User: How can an antibody cover a patch of helices and loops where greasy side chains lie among charged ones? The target is a chalcone isomerase domain-containing protein from Burkholderiales.

Target sequence: MSKSTIATMRSRFLSLRLFCLCSALLSCQAYALEIHQVKIEPHVHLANKDLVLNGAGLRSVLFAKAYVAALYLPEKTENPSQVIAGGPRKMVLHILRDIEVGELASAMLKGMRKNNTPKDLADVTMQMASFGQVFGTIPMVKNGDTITFDYVPGVGSSAYVNKTRLGDVLPGDQFARVFFRIWLGEQPVQETLKRELLGLPATIAADKTYRN

Starting Fv, numbered sequentially along each chain: VH: EVQLQESGPSLVKPSQTLSLTCSVTGDSVTYYSWSWIRKFPGNKLEYMGYIDPDGDTVYHPSLKSRISITRDTSKNQYYLQLNSVTTEDTATYYCASKGGRVWGAGTTVTVSS VL: DIVLTQSPATLSVTPGDSVSLSCRASQSIFFFLHWYQQKSHESPRLLIKYARTRLSGIPSRFSGSGSGTDFTLSINSVETEDFGMYFCQQNFPDSYTFGGGTKLEIK

Here is the predicted structure of the unmutated complex.
Amino acid sequence: MSKSTIATMRSRFLSLRLFCLCSALLSCQAYALEIHQVKIEPHVHLANKDLVLNGAGLRSVLFAKAYVAALYLPEKTENPSQVIAGGPRKMVLHILRDIEVGELASAMLKGMRKNNTPKDLADVTMQMASFGQVFGTIPMVKNGDTITFDYVPGVGSSAYVNKTRLGDVLPGDQFARVFFRIWLGEQPVQETLKRELLGLPATIAADKTYRN
Amino acid sequence: EVQLQESGPSLVKPSQTLSLTCSVTGDSVTYYSWSWIRKFPGNKLEYMGYIDPDGDTVYHPSLKSRISITRDTSKNQYYLQLNSVTTEDTATYYCASKGGRVWGAGTTVTVSS
Amino acid sequence: DIVLTQSPATLSVTPGDSVSLSCRASQSIFFFLHWYQQKSHESPRLLIKYARTRLSGIPSRFSGSGSGTDFTLSINSVETEDFGMYFCQQNFPDSYTFGGGTKLEIK
Repeated sequence: MSKSTIATMRSRFLSLRLFCLCSALLSCQAYALEIHQVKIEPHVHLANKDLVLNGAGLRSVLFAKAYVAALYLPEKTENPSQVIAGGPRKMVLHILRDIEVGELASAMLKGMRKNNTPKDLADVTMQMASFGQVFGTIPMVKNGDTITFDYVPGVGSSAYVNKTRLGDVLPGDQFARVFFRIWLGEQPVQETLKRELLGLPATIAADKTYRN
Repeated sequence: EVQLQESGPSLVKPSQTLSLTCSVTGDSVTYYSWSWIRKFPGNKLEYMGYIDPDGDTVYHPSLKSRISITRDTSKNQYYLQLNSVTTEDTATYYCASKGGRVWGAGTTVTVSS
Repeated sequence: DIVLTQSPATLSVTPGDSVSLSCRASQSIFFFLHWYQQKSHESPRLLIKYARTRLSGIPSRFSGSGSGTDFTLSINSVETEDFGMYFCQQNFPDSYTFGGGTKLEIK
């Protein structure tokens, strides 16, 4: 065997060890995901099930960073239809600036209208009314607050500000489908956020580069 | 503290264009949504429309064919244009933040020959 | 168009009385209903946002209630500074309309 062959084999082993070490470091970084100085939990619990982080991203309005959203599912998926039709899910909004709750509610209503038929909205009128009464009691969420939306099949939907539940559980699956389409529907509140919640690169151009 | 002040003519002839200016102080005109509202004789209010931070506008349907709301970031102002006015456009015109938290003092415009 | 009907058109009261002002929407507007006060020679003043949320600096004697199509502004123990016009306004979903107003006047 030539000295060149031995050096090549050692170089390959060193490269393999370096590659494995980099992969391990990337795995450790995945446990401590941070977006815009918000630490994102990799796992959460809901209804006696473990949910995993599917994706997270920033919601911006003009020049302002409004919140970081994190979507948690039983199993990861890039398919928004599987999320909407699927089982339990949790959306956590990590608030980055003081937001009037009424303005947040107005934006959510616009998102629901854009992504659902008039019949879909009519079918959830009672849930929307109940949700609105509770949100009407809260004037503002502050930087550092969290807003959480839970859906559990057979139970319904719940909303939280920090650790306090807002009102009663909203029954049925239909409200959860209508509501989560704000972020995951065909006309999402922000396209880059939809992609990031699904575990995809923020833009199609970045996605194509990554795949190639 | 955000303050709003209307300015423009107090008298406009029928068929002319009414042009009003709202001067914004205390924050940038591009950071919030801004509206025009008018009060007719007889104490009836009409929400004429607004411009959002992206520059998109929403107008009252009855005004859509003749209203324009615009802004100038260098002057920190936003504007109302109402074309082809009639005596029925006689009103006090207010600029306001979209959410209604801040209002100008109002300017009375009479449409008369 | 969503029509807001306010009643009564005029409400004559003595200071210290408690009153309720009604606003009815021609179709459901959920909680997207706001209340304004306008005194003579003043600009409108936002009192209540989203049916029930009192703005900072608004006296606690003012409260809002309702959802869907029926909304109420309540004033407990009216004070002399409360006399004037009261308007409801809705913004659901992209429609922005005012009610015709209720005049609160001294008896």

Expert: It has to bury nonpolar surface without stranding charges, and the starting Fv has no reliable modelled pose. Every structure and binding verdict here comes from computation, not measurement.

User: What does VH P53Y do in CDR-H2?

Expert: It brings a predicted gain and becomes the baseline. A pose emerges in which Tyr53 hydrogen-bonds to target Arg59, something proline's side chain cannot do.

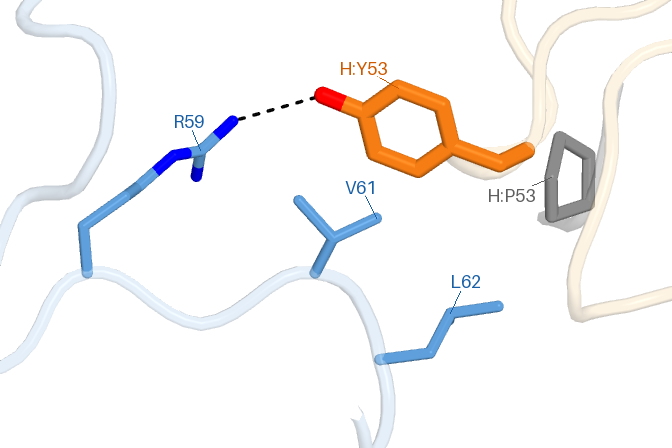
VH P53Y near Arg59, Val61 and Leu62, with the old side chain gray, the new orange and the target blue. Dashes in these pictures mark polar contacts in a single prediction; only those that persist from model to model count as bonds in the text.

User: And VH Y53W + VL R52Y?

Expert: A large predicted loss, with no dependable pose. The mutant gives up the hydroxyl that reached Arg59 and a CDR-L2 arginine that brushed target Gly136 and Thr137. Either change could be responsible.

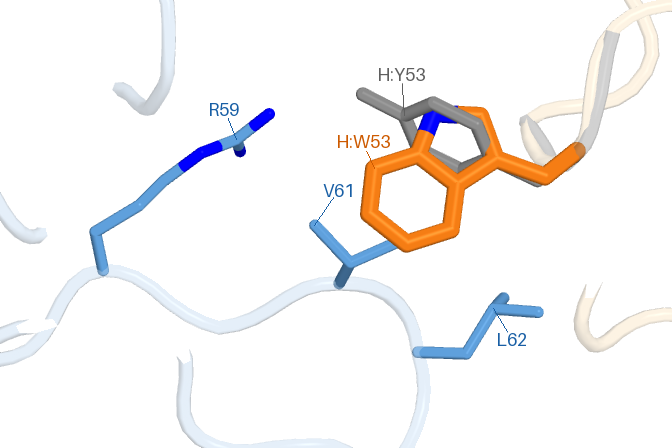
VH Y53W, overlaid on the earlier pose, near Arg59, Val61 and Leu62.

User: VH Y32E + VL T53N?

Expert: The pair is predicted to be beneficial and is kept. VL Asn53 rests against target Pro139, which threonine only grazed. VH Glu32 skims Leu62, where tyrosine had no lasting contact. Closer packing may help, though the mutations' effects cannot be separated.

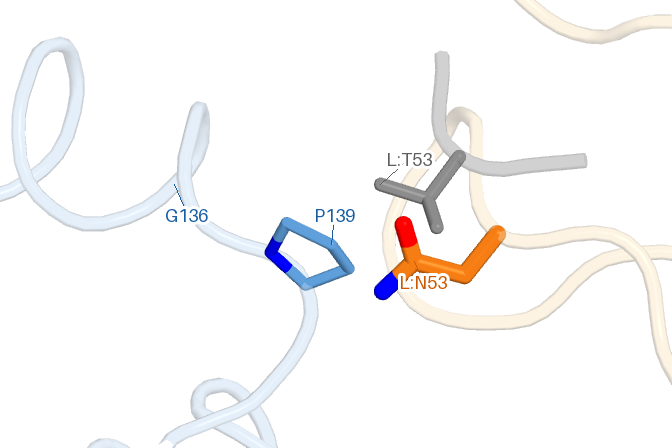
VL T53N near Gly136 and Pro139.

User: What about VH Y31E + VL Y50L + VL D94S?

Expert: The predicted loss is large, and the pose becomes uncertain. VH Tyr31 lay against target Leu62 and Phe63, VL Tyr50 hydrogen-bonded to Glu103, Ser106 and the Gly102 backbone, and VL Asp94 formed a salt bridge with Arg113. Leucine cannot supply those hydrogen bonds, nor serine that charge.

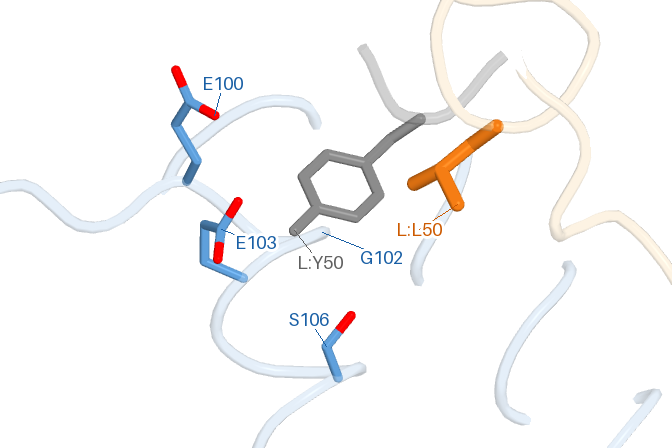
VL Y50L near Glu100, Gly102, Glu103 and Ser106.

User: VH Y53F + VL P93S?

Expert: This mutant shows a predicted gain and becomes the baseline. VH Tyr53 by now sits against target Val61 and Leu62, and phenylalanine keeps that nonpolar contact, so the hydroxyl seems dispensable. In CDR-L3, Ser93 loses proline's packing on Leu109 and most of that on Arg113. VL Asp94's salt bridge goes too, but VL Phe92 now leans on Arg113 and hydrogen-bonds to it through its own backbone.

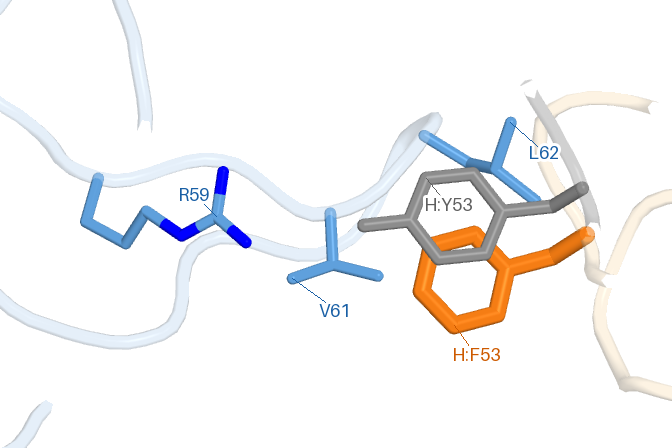
VH Y53F near Arg59, Val61 and Leu62.

User: How does VL K49Y + VL S93D fare?

Expert: It is predicted to be strongly deleterious, leaving no trustworthy pose. Framework Lys49 formed salt bridges with target Glu100 and Glu103, which tyrosine cannot replace. That is a plausible cause, although Asp93 also adds a charge where serine lightly met Arg113.

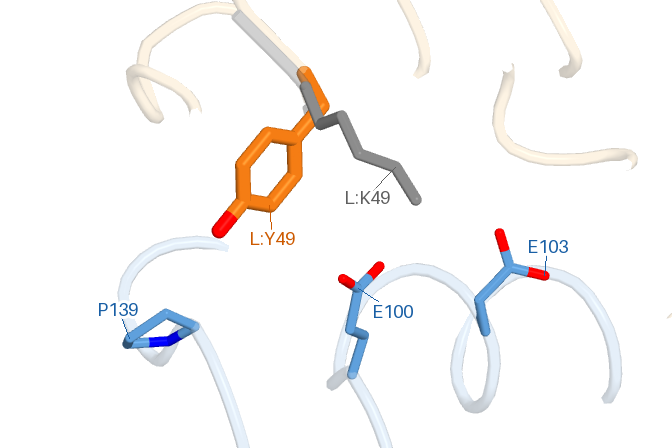
VL K49Y near Glu100, Glu103 and Pro139.

User: VH F53L + VL F31I + VL Y50F?

Expert: A large predicted loss, and the pose shifts. VH Leu53 keeps target Val61 but loses Leu62, while VL Ile31 trades Ala105 for Gln133. VL Phe50, lacking a hydroxyl, keeps Gly102 but loses the hydrogen bonds to Glu103. VL Phe92 stops packing against Arg113, and the return of VL Asp94's salt bridge does not compensate.

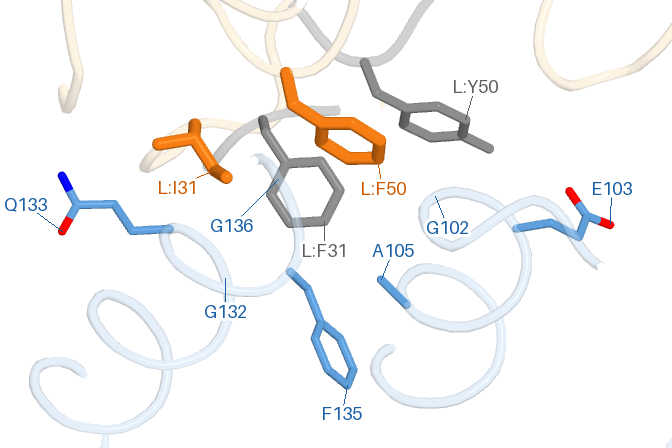
VL F31I and Y50F near Gly102, Glu103, Ala105, Gly132 and Gln133.

User: VH Y31H + VL F31Y + VL N53Y?

Expert: Together they are predicted to be highly deleterious, with no credible pose. The original residues met target Phe63, Ala105 and Gly132, and Pro139, respectively. An added hydroxyl at VL 31 or a bulky ring at VL 53 may fit poorly, but neither is tested alone.

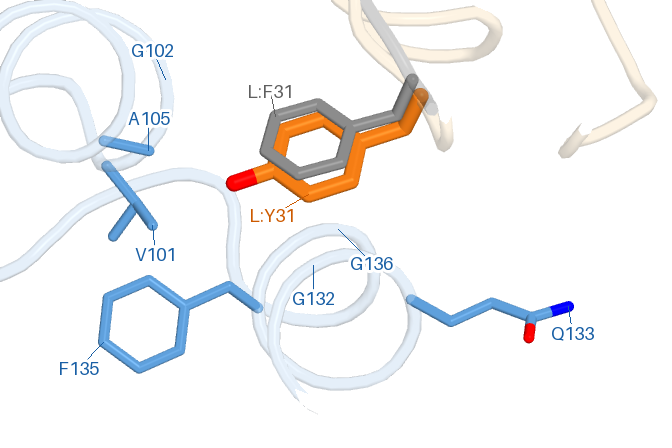
VL F31Y near Gly102, Ala105, Gly132 and Gly136.

User: VL F31A + VL Y50F + VL R52F?

Expert: The result is a predicted loss, in a different pose. Ala31 meets target Ala129 instead of Ala105 and Gly132. Phe50 leaves Glu103 for Gly132, Phe135 and Gly136, and Phe52 settles on Gln133. Removing a ring and two polar groups may remove what held the earlier orientation.

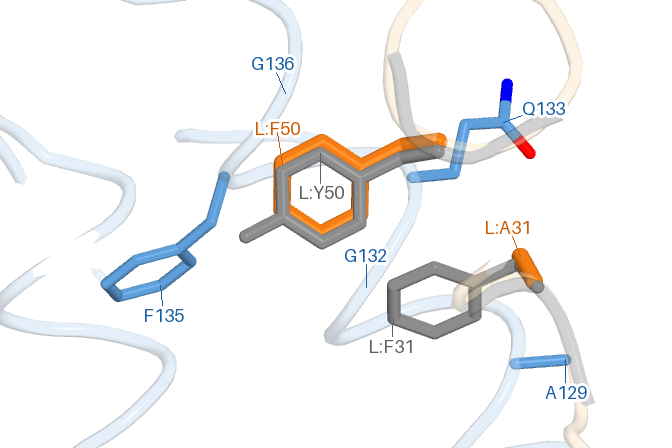
VL Y50F and F31A, with the old binder overlaid on the new pose, near Ala129, Gly132, Phe135 and Gly136.

User: VL R52F + VL S93G?

Expert: This is predicted to be deleterious. Phe52 skims target Gln133 and Gly136 instead of Gly136 and Thr137, and Gly93 grazes Arg113 as serine did. Such faint contacts do not explain the result.

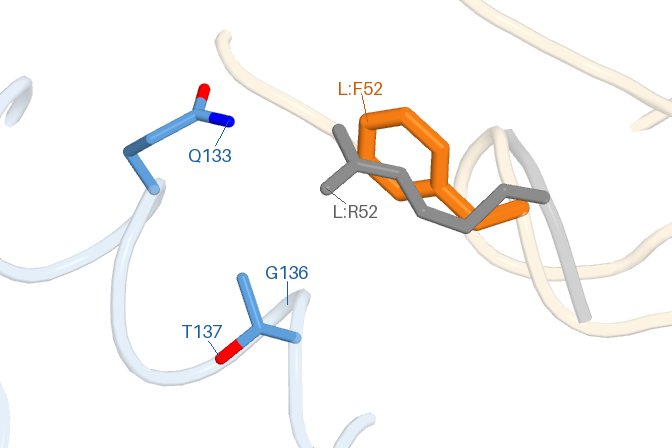
VL R52F near Gln133, Gly136 and Thr137.

User: VH T30G + VH D52E + VL F30L?

Expert: A large predicted gain makes this the baseline. VH Gly30 drops a slight contact with target Leu62, VH Glu52 only brushes Lys110 where aspartate made a salt bridge, and VL Leu30 keeps Ala129 but loses Met128. Contacts thin out at each position, so they leave the gain unexplained.

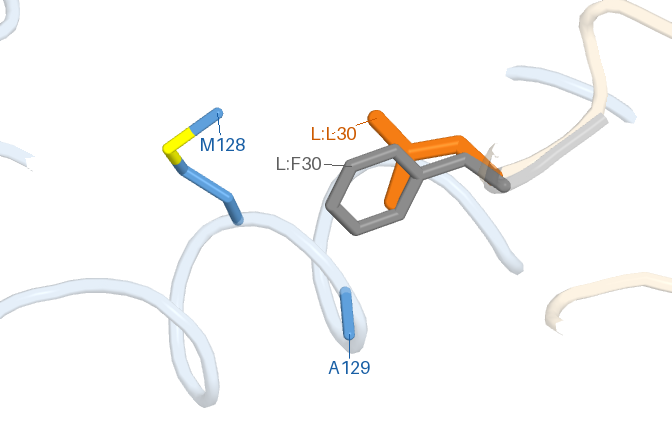
VL F30L near Met128 and Ala129.

User: VH Y31R + VL N53S?

Expert: That gives a predicted loss. VH Arg31 leaves target Phe63 and just reaches Leu62. The shorter VL Ser53 loosens the contact with Pro139, and VL Arg52 loses a hydrogen bond the baseline makes to the Gly136 backbone.

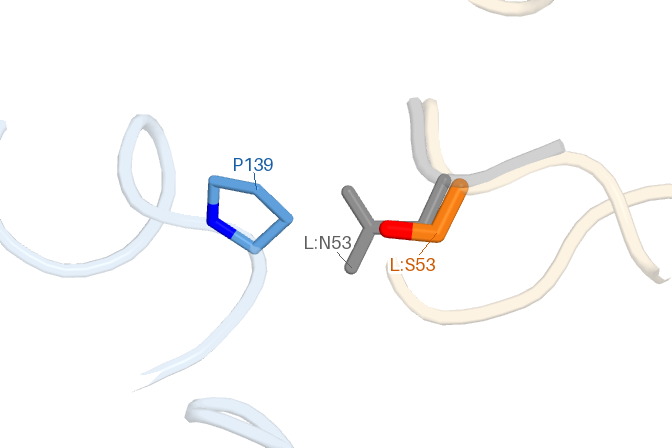
VL N53S near Pro139.

User: VH T57I?

Expert: It is predicted to be neutral, so the baseline stays. Neither side chain makes a persistent target contact from this CDR-H2 position.

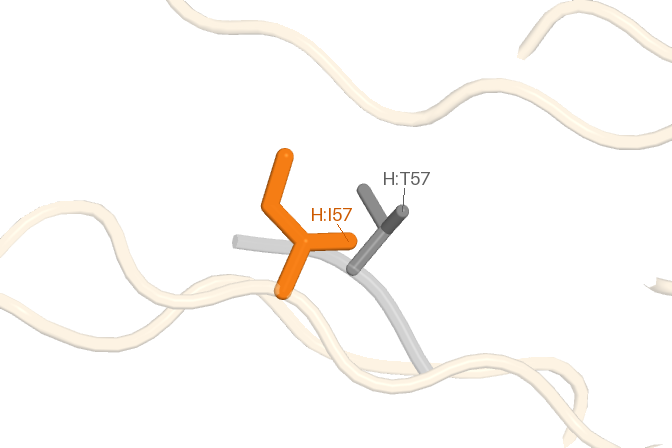
VH T57I, with no target residue close enough to draw.

User: VH Y31N?

Expert: Predicted binding is essentially unchanged, and Tyr31 stays. Asparagine gives up target Phe63 and grazes Leu62, while VL Lys49 gains packing against Glu100. The ring therefore seems dispensable, hinting that the earlier losses involving VH 31 owe something to the accompanying mutations or the particular replacement.

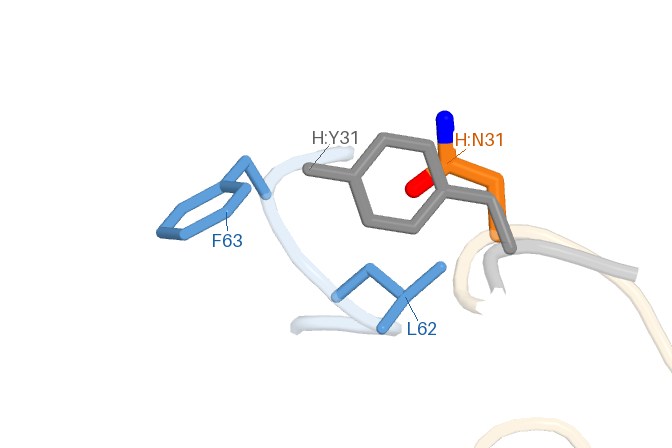
VH Y31N near Leu62 and Phe63.

User: Which design comes out best?

Expert: The one carrying VH T30G + Y32E + D52E + P53F and VL F30L + T53N + P93S, a large predicted gain over the start with a confidently modelled interface.

Final sequence: VH: EVQLQESGPSLVKPSQTLSLTCSVTGDSVGYESWSWIRKFPGNKLEYMGYIEFDGDTVYHPSLKSRISITRDTSKNQYYLQLNSVTTEDTATYYCASKGGRVWGAGTTVTVSS VL: DIVLTQSPATLSVTPGDSVSLSCRASQSILFFLHWYQQKSHESPRLLIKYARNRLSGIPSRFSGSGSGTDFTLSINSVETEDFGMYFCQQNFSDSYTFGGGTKLEIK

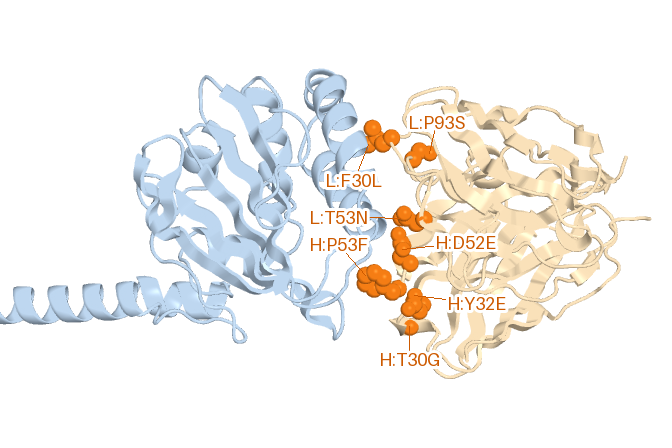
The final complex, with the target pale blue, the binder pale orange and side chains differing from the start as orange spheres.

User: What does this target want from a binder?

Expert: The predictions favor an interface carried mostly by VL. Phenylalanines at VL 31, 32 and 92 cover target Gly102, Ala105, Leu109, Gly132 and Gly136, helix residues that are small or greasy and suit flat rings. VL Leu30 covers Ala129, and VH Phe53 covers Leu62.

Polar partners complete the fit: VL Lys49 and VH Arg101 bring positive charge to Glu100, VL Tyr50 hydrogen-bonds to Glu103, VL Arg52 to the Gly136 backbone, and the VL Phe92 backbone to Arg113. VL Asn53 fits against Pro139.

The predictions disfavor replacing VL Phe31, Lys49, Tyr50, Arg52 or Asn53, though each is changed only alongside other mutations. VH 57 accepts isoleucine and VH 31 asparagine. Avoid chasing every salt bridge, since those to Lys110 and Arg113 both disappear in mutants with predicted gains.